How does a binder grip a surface where acidic side chains, which like to stay in water, lie among aromatic rings that favor burial? That is the problem this site on ArdA, an antirestriction protein from Bacillota, poses for a 116-residue nanobody.

The target sequence: MRIYIANIGKYNEGELVGAWFTPPVDYDEMTERIGLNDRYEEYAIHDYELPFEIDEYTPIEEVNRLCAIVEDLPEDIQDELSELLCCFSSIEDIRVIKRNPINKVKNG

The starting nanobody: QLQLVESGGGLVQAGGSLRLSCTASGSIGQAGWFRQGPGKEREFVAYIGSLGRNTYYADSVKGRFTISRDNAKNTLYLQMNSLKSEDTAVYYCAAQAEGEDVEAVWGKGTRVTVSS

This is the structural model for those sequences.
Amino acid sequence: MRIYIANIGKYNEGELVGAWFTPPVDYDEMTERIGLNDRYEEYAIHDYELPFEIDEYTPIEEVNRLCAIVEDLPEDIQDELSELLCCFSSIEDIRVIKRNPINKVKNG
Amino acid sequence: QLQLVESGGGLVQAGGSLRLSCTASGSIGQAGWFRQGPGKEREFVAYIGSLGRNTYYADSVKGRFTISRDNAKNTLYLQMNSLKSEDTAVYYCAAQAEGEDVEAVWGKGTRVTVSS
Repeated sequence: MRIYIANIGKYNEGELVGAWFTPPVDYDEMTERIGLNDRYEEYAIHDYELPFEIDEYTPIEEVNRLCAIVEDLPEDIQDELSELLCCFSSIEDIRVIKRNPINKVKNG
Repeated sequence: QLQLVESGGGLVQAGGSLRLSCTASGSIGQAGWFRQGPGKEREFVAYIGSLGRNTYYADSVKGRFTISRDNAKNTLYLQMNSLKSEDTAVYYCAAQAEGEDVEAVWGKGTRVTVSS
């Protein structure tokens, strides 16, 4: 799992600046690697290799959270995650089912 | 070191089309096209991700320009349609080598002139 984070201020100045990060993304590492500071504050996700969909401005903290949920899943579930997401509305729904499978069958 | 060579620039009438190519000496990661018009600073034109899935365009070219790539040939393309005089510039491709860089490698540029 990884995301490509671009320095949008640099793009606007005619420079291609960005790097790949493996979640959990550390904000201080990100700012150092792609040159974010008080002058260049704007960044966006311009590419990703994830088992789920995100968009360009998905918060880094949300990406980190979703990746942590995926890593907590059993390995056989992780291998089938894209098919499971077709059957479930979110990664969190898969986690709840794994946590309490018998309780879902019983009334209460 | 990754090397990039642009081609396909030339003189074209307004409303016309051109296709630029950028051939790399090796595998290309994240990549884009930039341009520098007369008396202007270099500006972003288009971006493409390593798999060709994600693209992003400057507002001034949306709907007219299309970036694409052929990874088997290590080549980037910029299809430019409905050209305007304000598209006159030297066009540069830029790419990061796969797997590491904040720094992009740049081509020497190809000149596009759009006449009225």

All structures and outcomes here are computed from modelled interfaces, not measured. Numbering is sequential along each chain, with no antibody scheme. Each candidate is made from the best design so far, the reference.

The first swap is Q30->E, in the binder's first loop. The starting design has no reliable pose, so Q30's contacts are unknown. Is the candidate predicted to at least equal the reference? Yes, and to surpass it. E30 rests against target Y4, W20 and D47. A pose emerges despite the like charge of D47, though the contacts don't explain why.

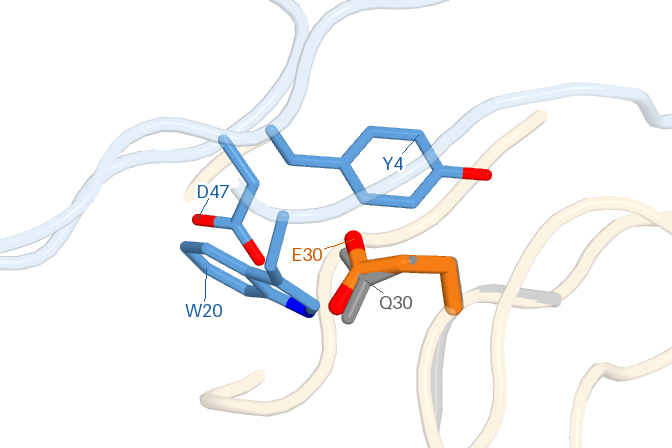
Q30->E near target Y4, W20 and D47, with the old side chain gray, the new one orange and target residues blue. Here and below, any dashes link polar atoms that lie close in one sampled model; a bond that most other predictions lack is treated as absent in the text.

With E30 kept, consider Y47->R, at a framework tyrosine touching target Y11, L16 and H46. Does predicted binding go down? Yes, it drops. The candidate has no dependable pose, perhaps because a long, charged side chain suits this largely nonpolar patch poorly.

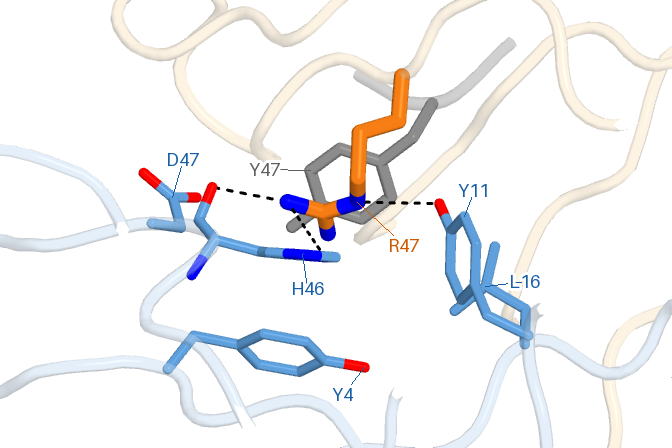
Y47->R near target Y4, Y11, L16, H46 and D47.

In the binder's second loop, N54 only grazes target H46, D47 and Y48. Does N54->R compromise modelled binding? No, it roughly matches the reference. Arginine lies against target D47 and Y48, hydrogen-bonds to Y48 and forms a salt bridge with E53. The cost of immobilizing it may cancel these gains, and N54 stays.

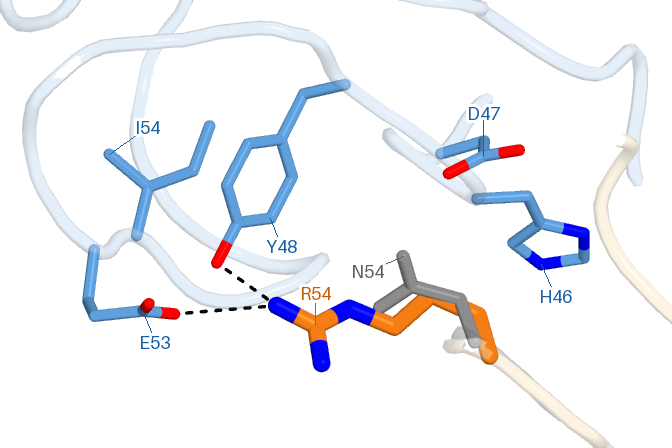
N54->R near target H46, D47, Y48, E53 and I54.

Nearby, binder G52 makes no lasting contact. Does G52->R clear the bar set by the reference? Yes, it is predicted to surpass it. R52 meets target D47 and Y48, hydrogen-bonding to the first through its backbone and also to the second, and forms a salt bridge with E53. Binder L51 gains contact with target W20 and a backbone bond to D47, while binder R53 loses its bond to the backbone of target Y48. The loop seems better seated, and R52 is kept.

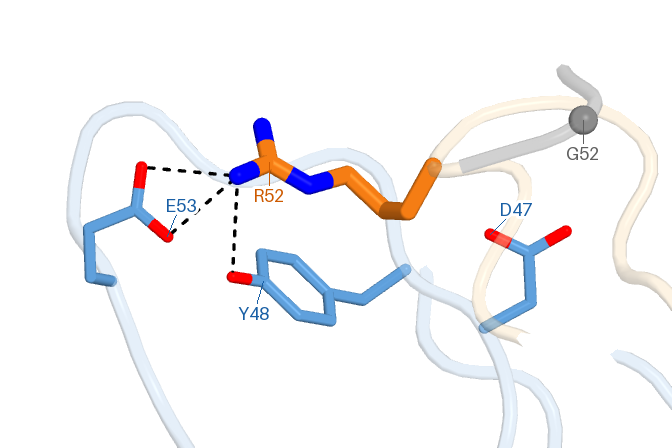
G52->R near target D47, Y48 and E53, with the old binder overlaid on the new pose.

In this new reference, N54 brushes target H46 and Y48. If we introduce N54->R now, does predicted binding fall? No, it holds steady. R54 bonds to target Y48, E53 and the backbone of I54. Binder R52 and D101 gain bonds to the target backbone, but R52 loses its packing on target D47 and its bond to Y48. The arginines may compete for one patch, and N54 remains.

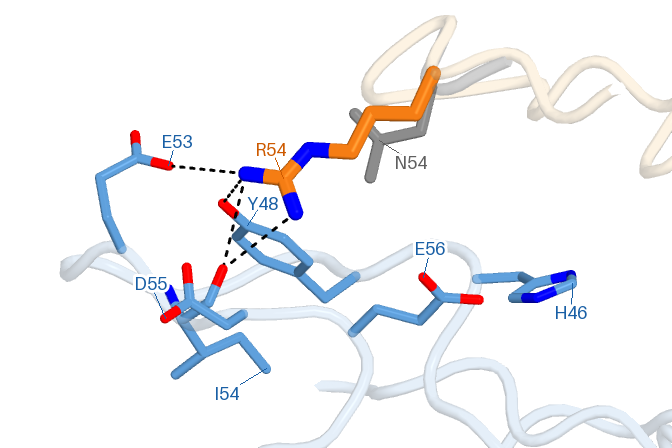
N54->R near target H46, Y48, E53, I54, D55 and E56.

Binder L51 sits against target W20 and E49, its backbone bonded to D47. Does L51->V compromise computed binding? No, it is an improvement, and it is carried forward. Valine makes the same contacts, so they don't explain the gain. Its shorter, branched side chain may stiffen the loop.

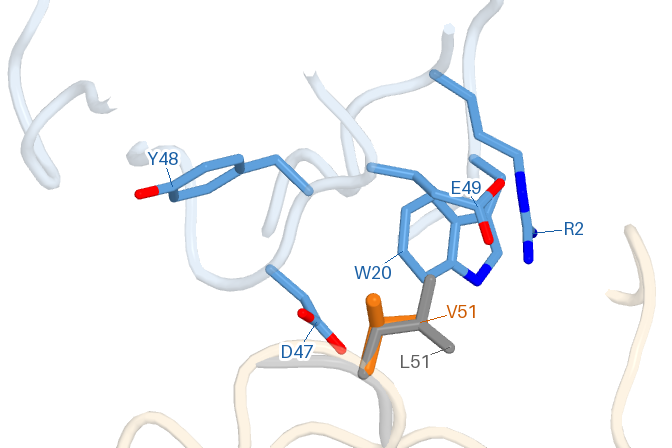
L51->V near target R2, W20, D47, Y48 and E49.

Binder R52 holds target D47 through a backbone bond, leans on Y48 and pairs with E53. Is R52->K expected to be at least as good? Yes, it about matches the reference. Lysine preserves all these interactions, suggesting that either long, positive side chain serves. R52 stays.

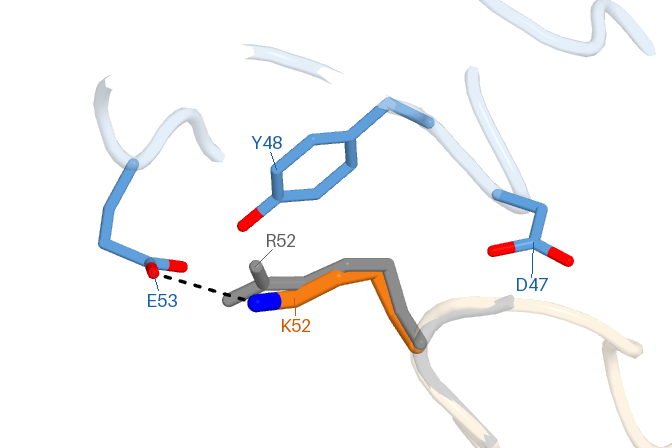
R52->K near target D47, Y48 and E53.

Binder Y47 now lies against target Y4, Y11, L16 and H46. With Y47->S, does predicted binding go down? No, it goes up. Serine only skims target Y11 and H46, while binder Q96 gains contact with target L16 and binder E30 leaves target W20. Removing the ring may let neighboring residues settle more comfortably. S47 joins the reference.

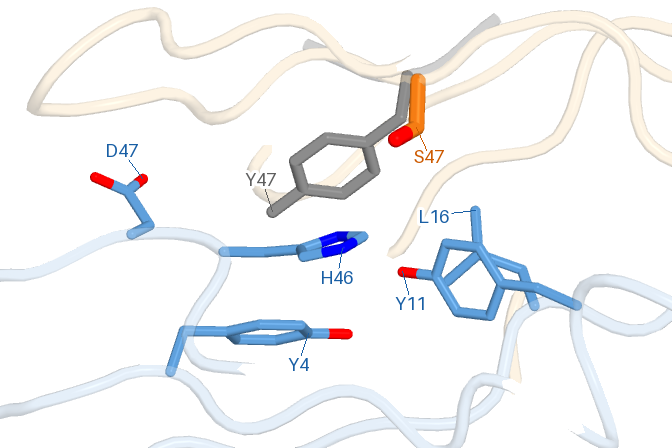
Y47->S near target Y4, Y11, L16, H46 and D47.

S47->R replaces that serine and its faint contact with target Y11 and H46. Does it compromise modelled binding? Yes, it does. Arginine presses on both, hydrogen-bonds to H46 and pairs with target E56. Binder R52 and N54 also gain contacts, but V51 loses packing against target D47, and binder Y56 against target H46. The added bulk probably disturbs the surrounding fit.

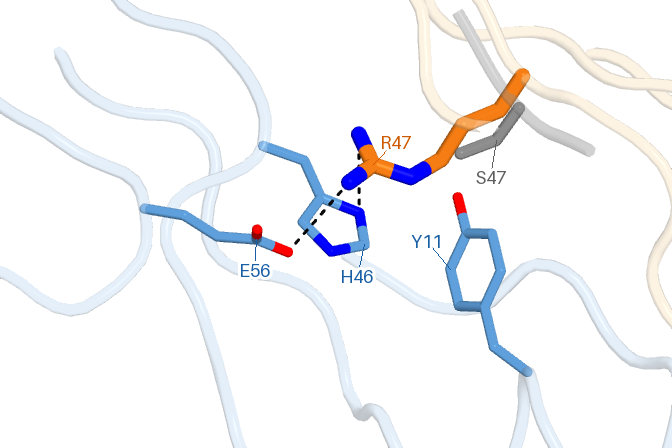
S47->R near target Y11, H46 and E56.

Return to binder R52, which engages target D47, Y48 and E53. Does R52->Y measure up to the reference? No, its predicted binding falls short. Tyrosine retains the backbone bond and the contact with target Y48, so the missing salt bridge is the likely cause.

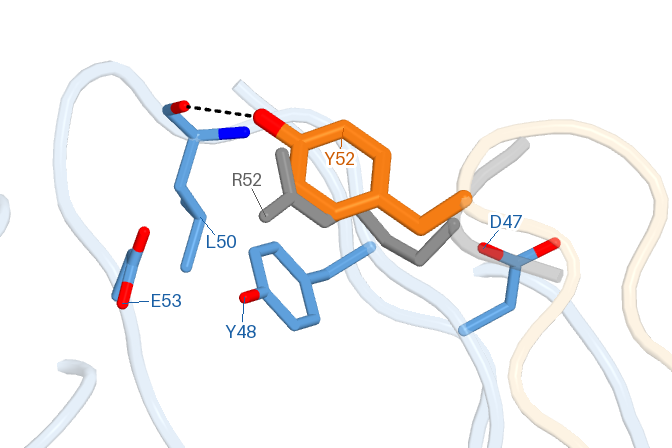
R52->Y near target D47, Y48, L50 and E53.

Binder E30 now touches target Y4 and L16 and hydrogen-bonds to Y11 and H46. Does E30->T lower computed binding? No, it holds about steady. Threonine keeps only the contact with target Y4, which suggests that glutamate's hydrogen bonds bring little net benefit. E30 stays.

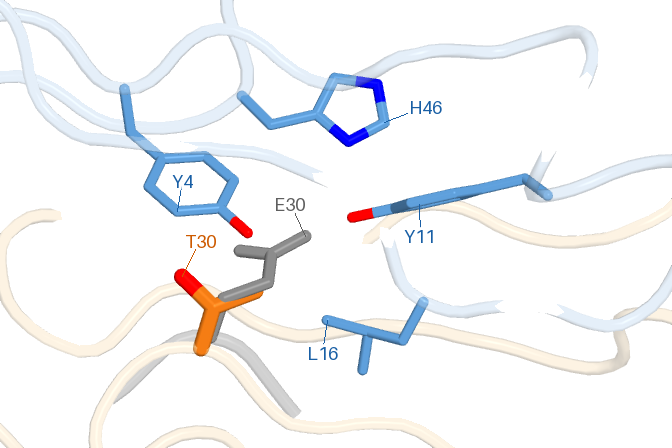
E30->T near target Y4, Y11, L16 and H46.

Binder G49, at the start of the second loop, just reaches target D47. Does G49->H compromise predicted binding? Yes, severely. Histidine contacts target Y4, H46 and D47 and hydrogen-bonds to H46. Added contacts alone don't explain the loss, but the ring may crowd a tight space or strain a backbone shape that needs glycine.

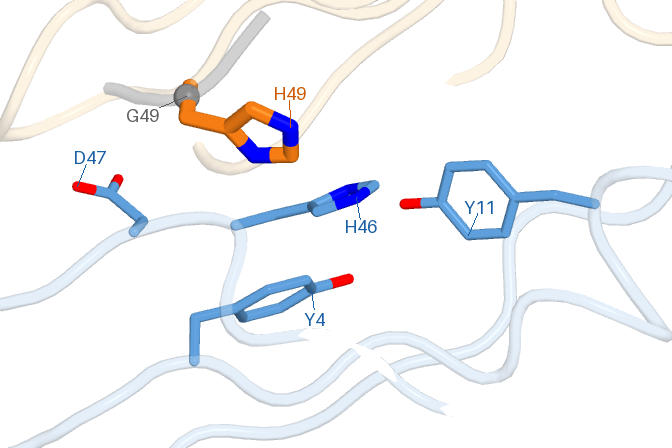
G49->H near target Y4, Y11, H46 and D47.

In the binder's third loop, D101 touches target A19, bonds to the backbone of W20 and forms a salt bridge with R33. Does D101->N clear the bar? Yes, its predicted binding is about level with the reference. Asparagine merely brushes target G18 and A19, so aspartate's bonds may only just repay the cost of shedding water. D101 remains.

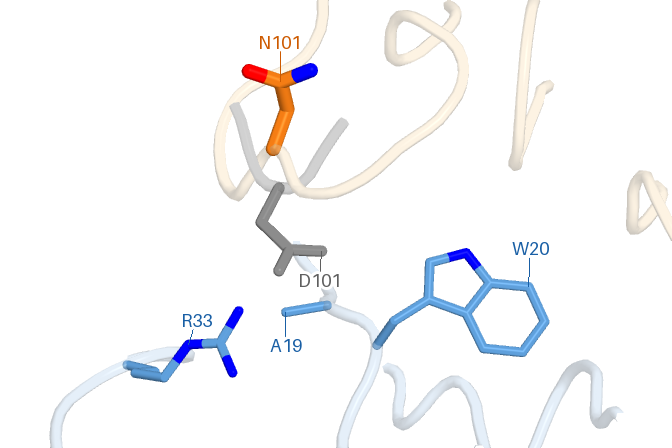
D101->N near target A19, W20 and R33.

R52->G removes the side chain that meets target Y48 and E53, at a residue whose backbone bonds to target D47. Does modelled binding go down? Yes, it drops. Glycine holds no stable contact, and binder V51 loses its hold on target W20 and D47. New contacts from binder S50 and R53 don't compensate, suggesting that R52 helps position the loop.

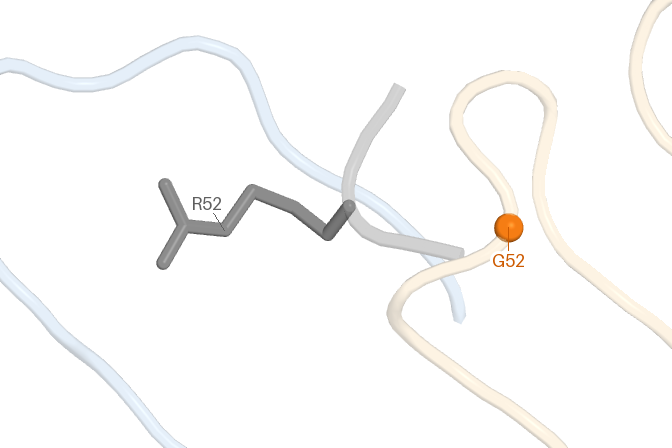
R52->G, with the old binder overlaid on the new pose and no target residue near enough to show.

Binder Y56 rests on target H46 and E56. Does Y56->A compromise expected binding? No, it roughly matches the reference. Alanine scarcely reaches target H46, so the ring appears to contribute little. Y56 stays.

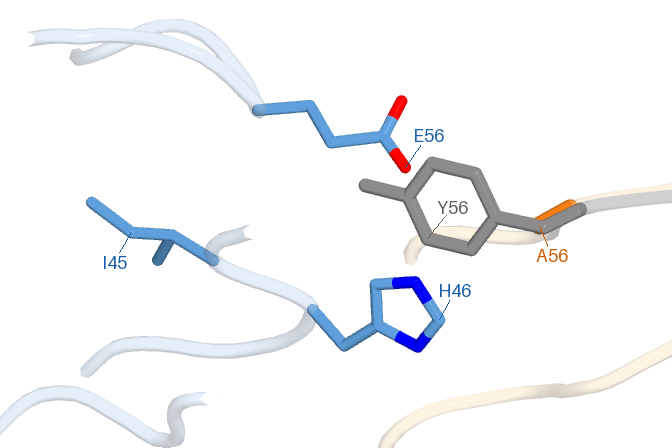
Y56->A near target I45, H46 and E56.

Binder S47 lightly touches target Y11 and H46. Is S47->G predicted to do at least as well? No, it falls short. Glycine has no persistent contact, although binder Y56 gains a bond to the backbone of target H46. Glycine may leave a gap or loosen the framework strand.

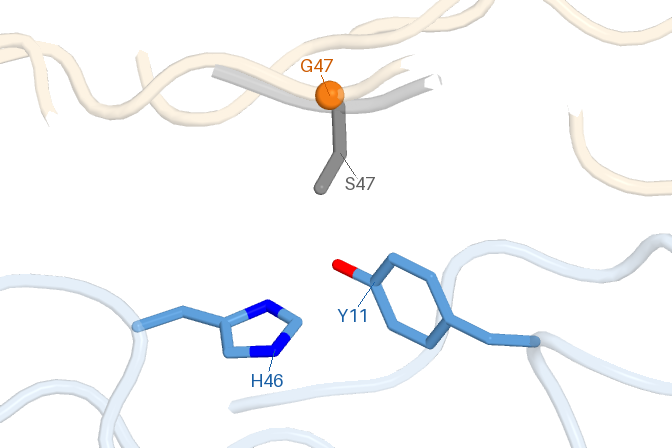
S47->G near target Y11 and H46.

E30->P replaces the binder glutamate that contacts target Y4, Y11, L16 and H46. Does computed binding decline? Yes, it drops. Proline touches only target Y4, while binder R52 gains a bond to the backbone of target L50. Threonine loses the same contacts without penalty, so proline's constrained backbone is the likelier problem.

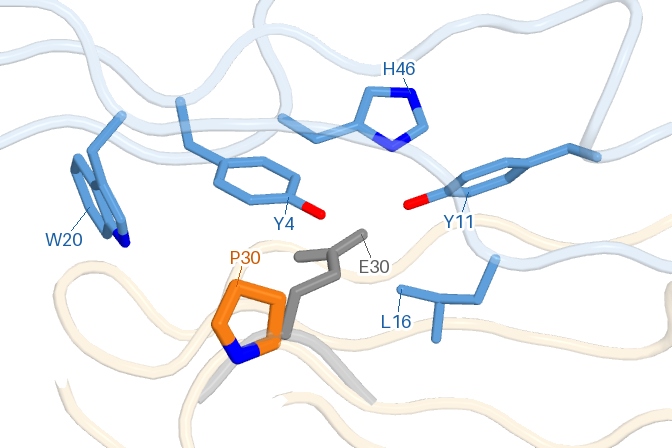
E30->P near target Y4, Y11, L16, W20 and H46.

The best design carries Q30->E + Y47->S + L51->V + G52->R. It has a confidently modelled interface and is predicted to bind far better than the start.

Its sequence: QLQLVESGGGLVQAGGSLRLSCTASGSIGEAGWFRQGPGKEREFVASIGSVRRNTYYADSVKGRFTISRDNAKNTLYLQMNSLKSEDTAVYYCAAQAEGEDVEAVWGKGTRVTVSS

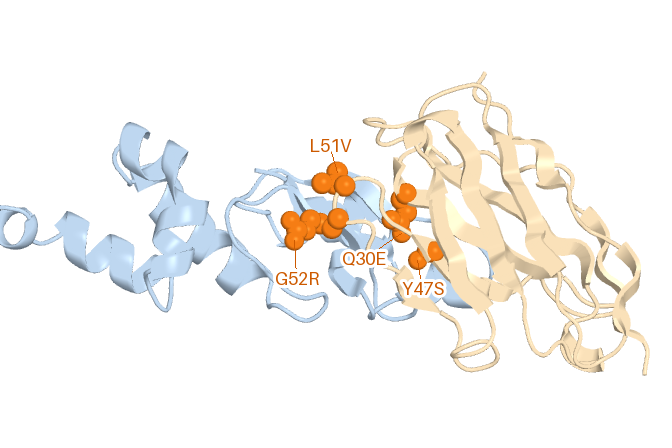
The final complex, with the target pale blue, the binder pale orange and side chains that differ from the start as orange spheres.

What, then, does this target want? The predictions favor a second loop whose backbone, at binder positions 50 to 52, hydrogen-bonds to target D47. They prefer valine to leucine at 51, against target W20 and E49, and arginine or lysine at 52, to lie along target Y48 and pair with E53. Binder F34, A94, Q96 and A104 surround target L16, and binder F44 meets target Y11, though no swap tests these positions.

The predictions also favor small residues just before that loop: serine at binder position 47, ahead of tyrosine, arginine or glycine, and glycine at 49. Position 30 accepts glutamate or threonine against target Y4, while 54, 56 and 101 tolerate the swaps tried. The changes to avoid are histidine at 49 above all, along with arginine at 47, proline at 30 and loss of the positive charge at 52.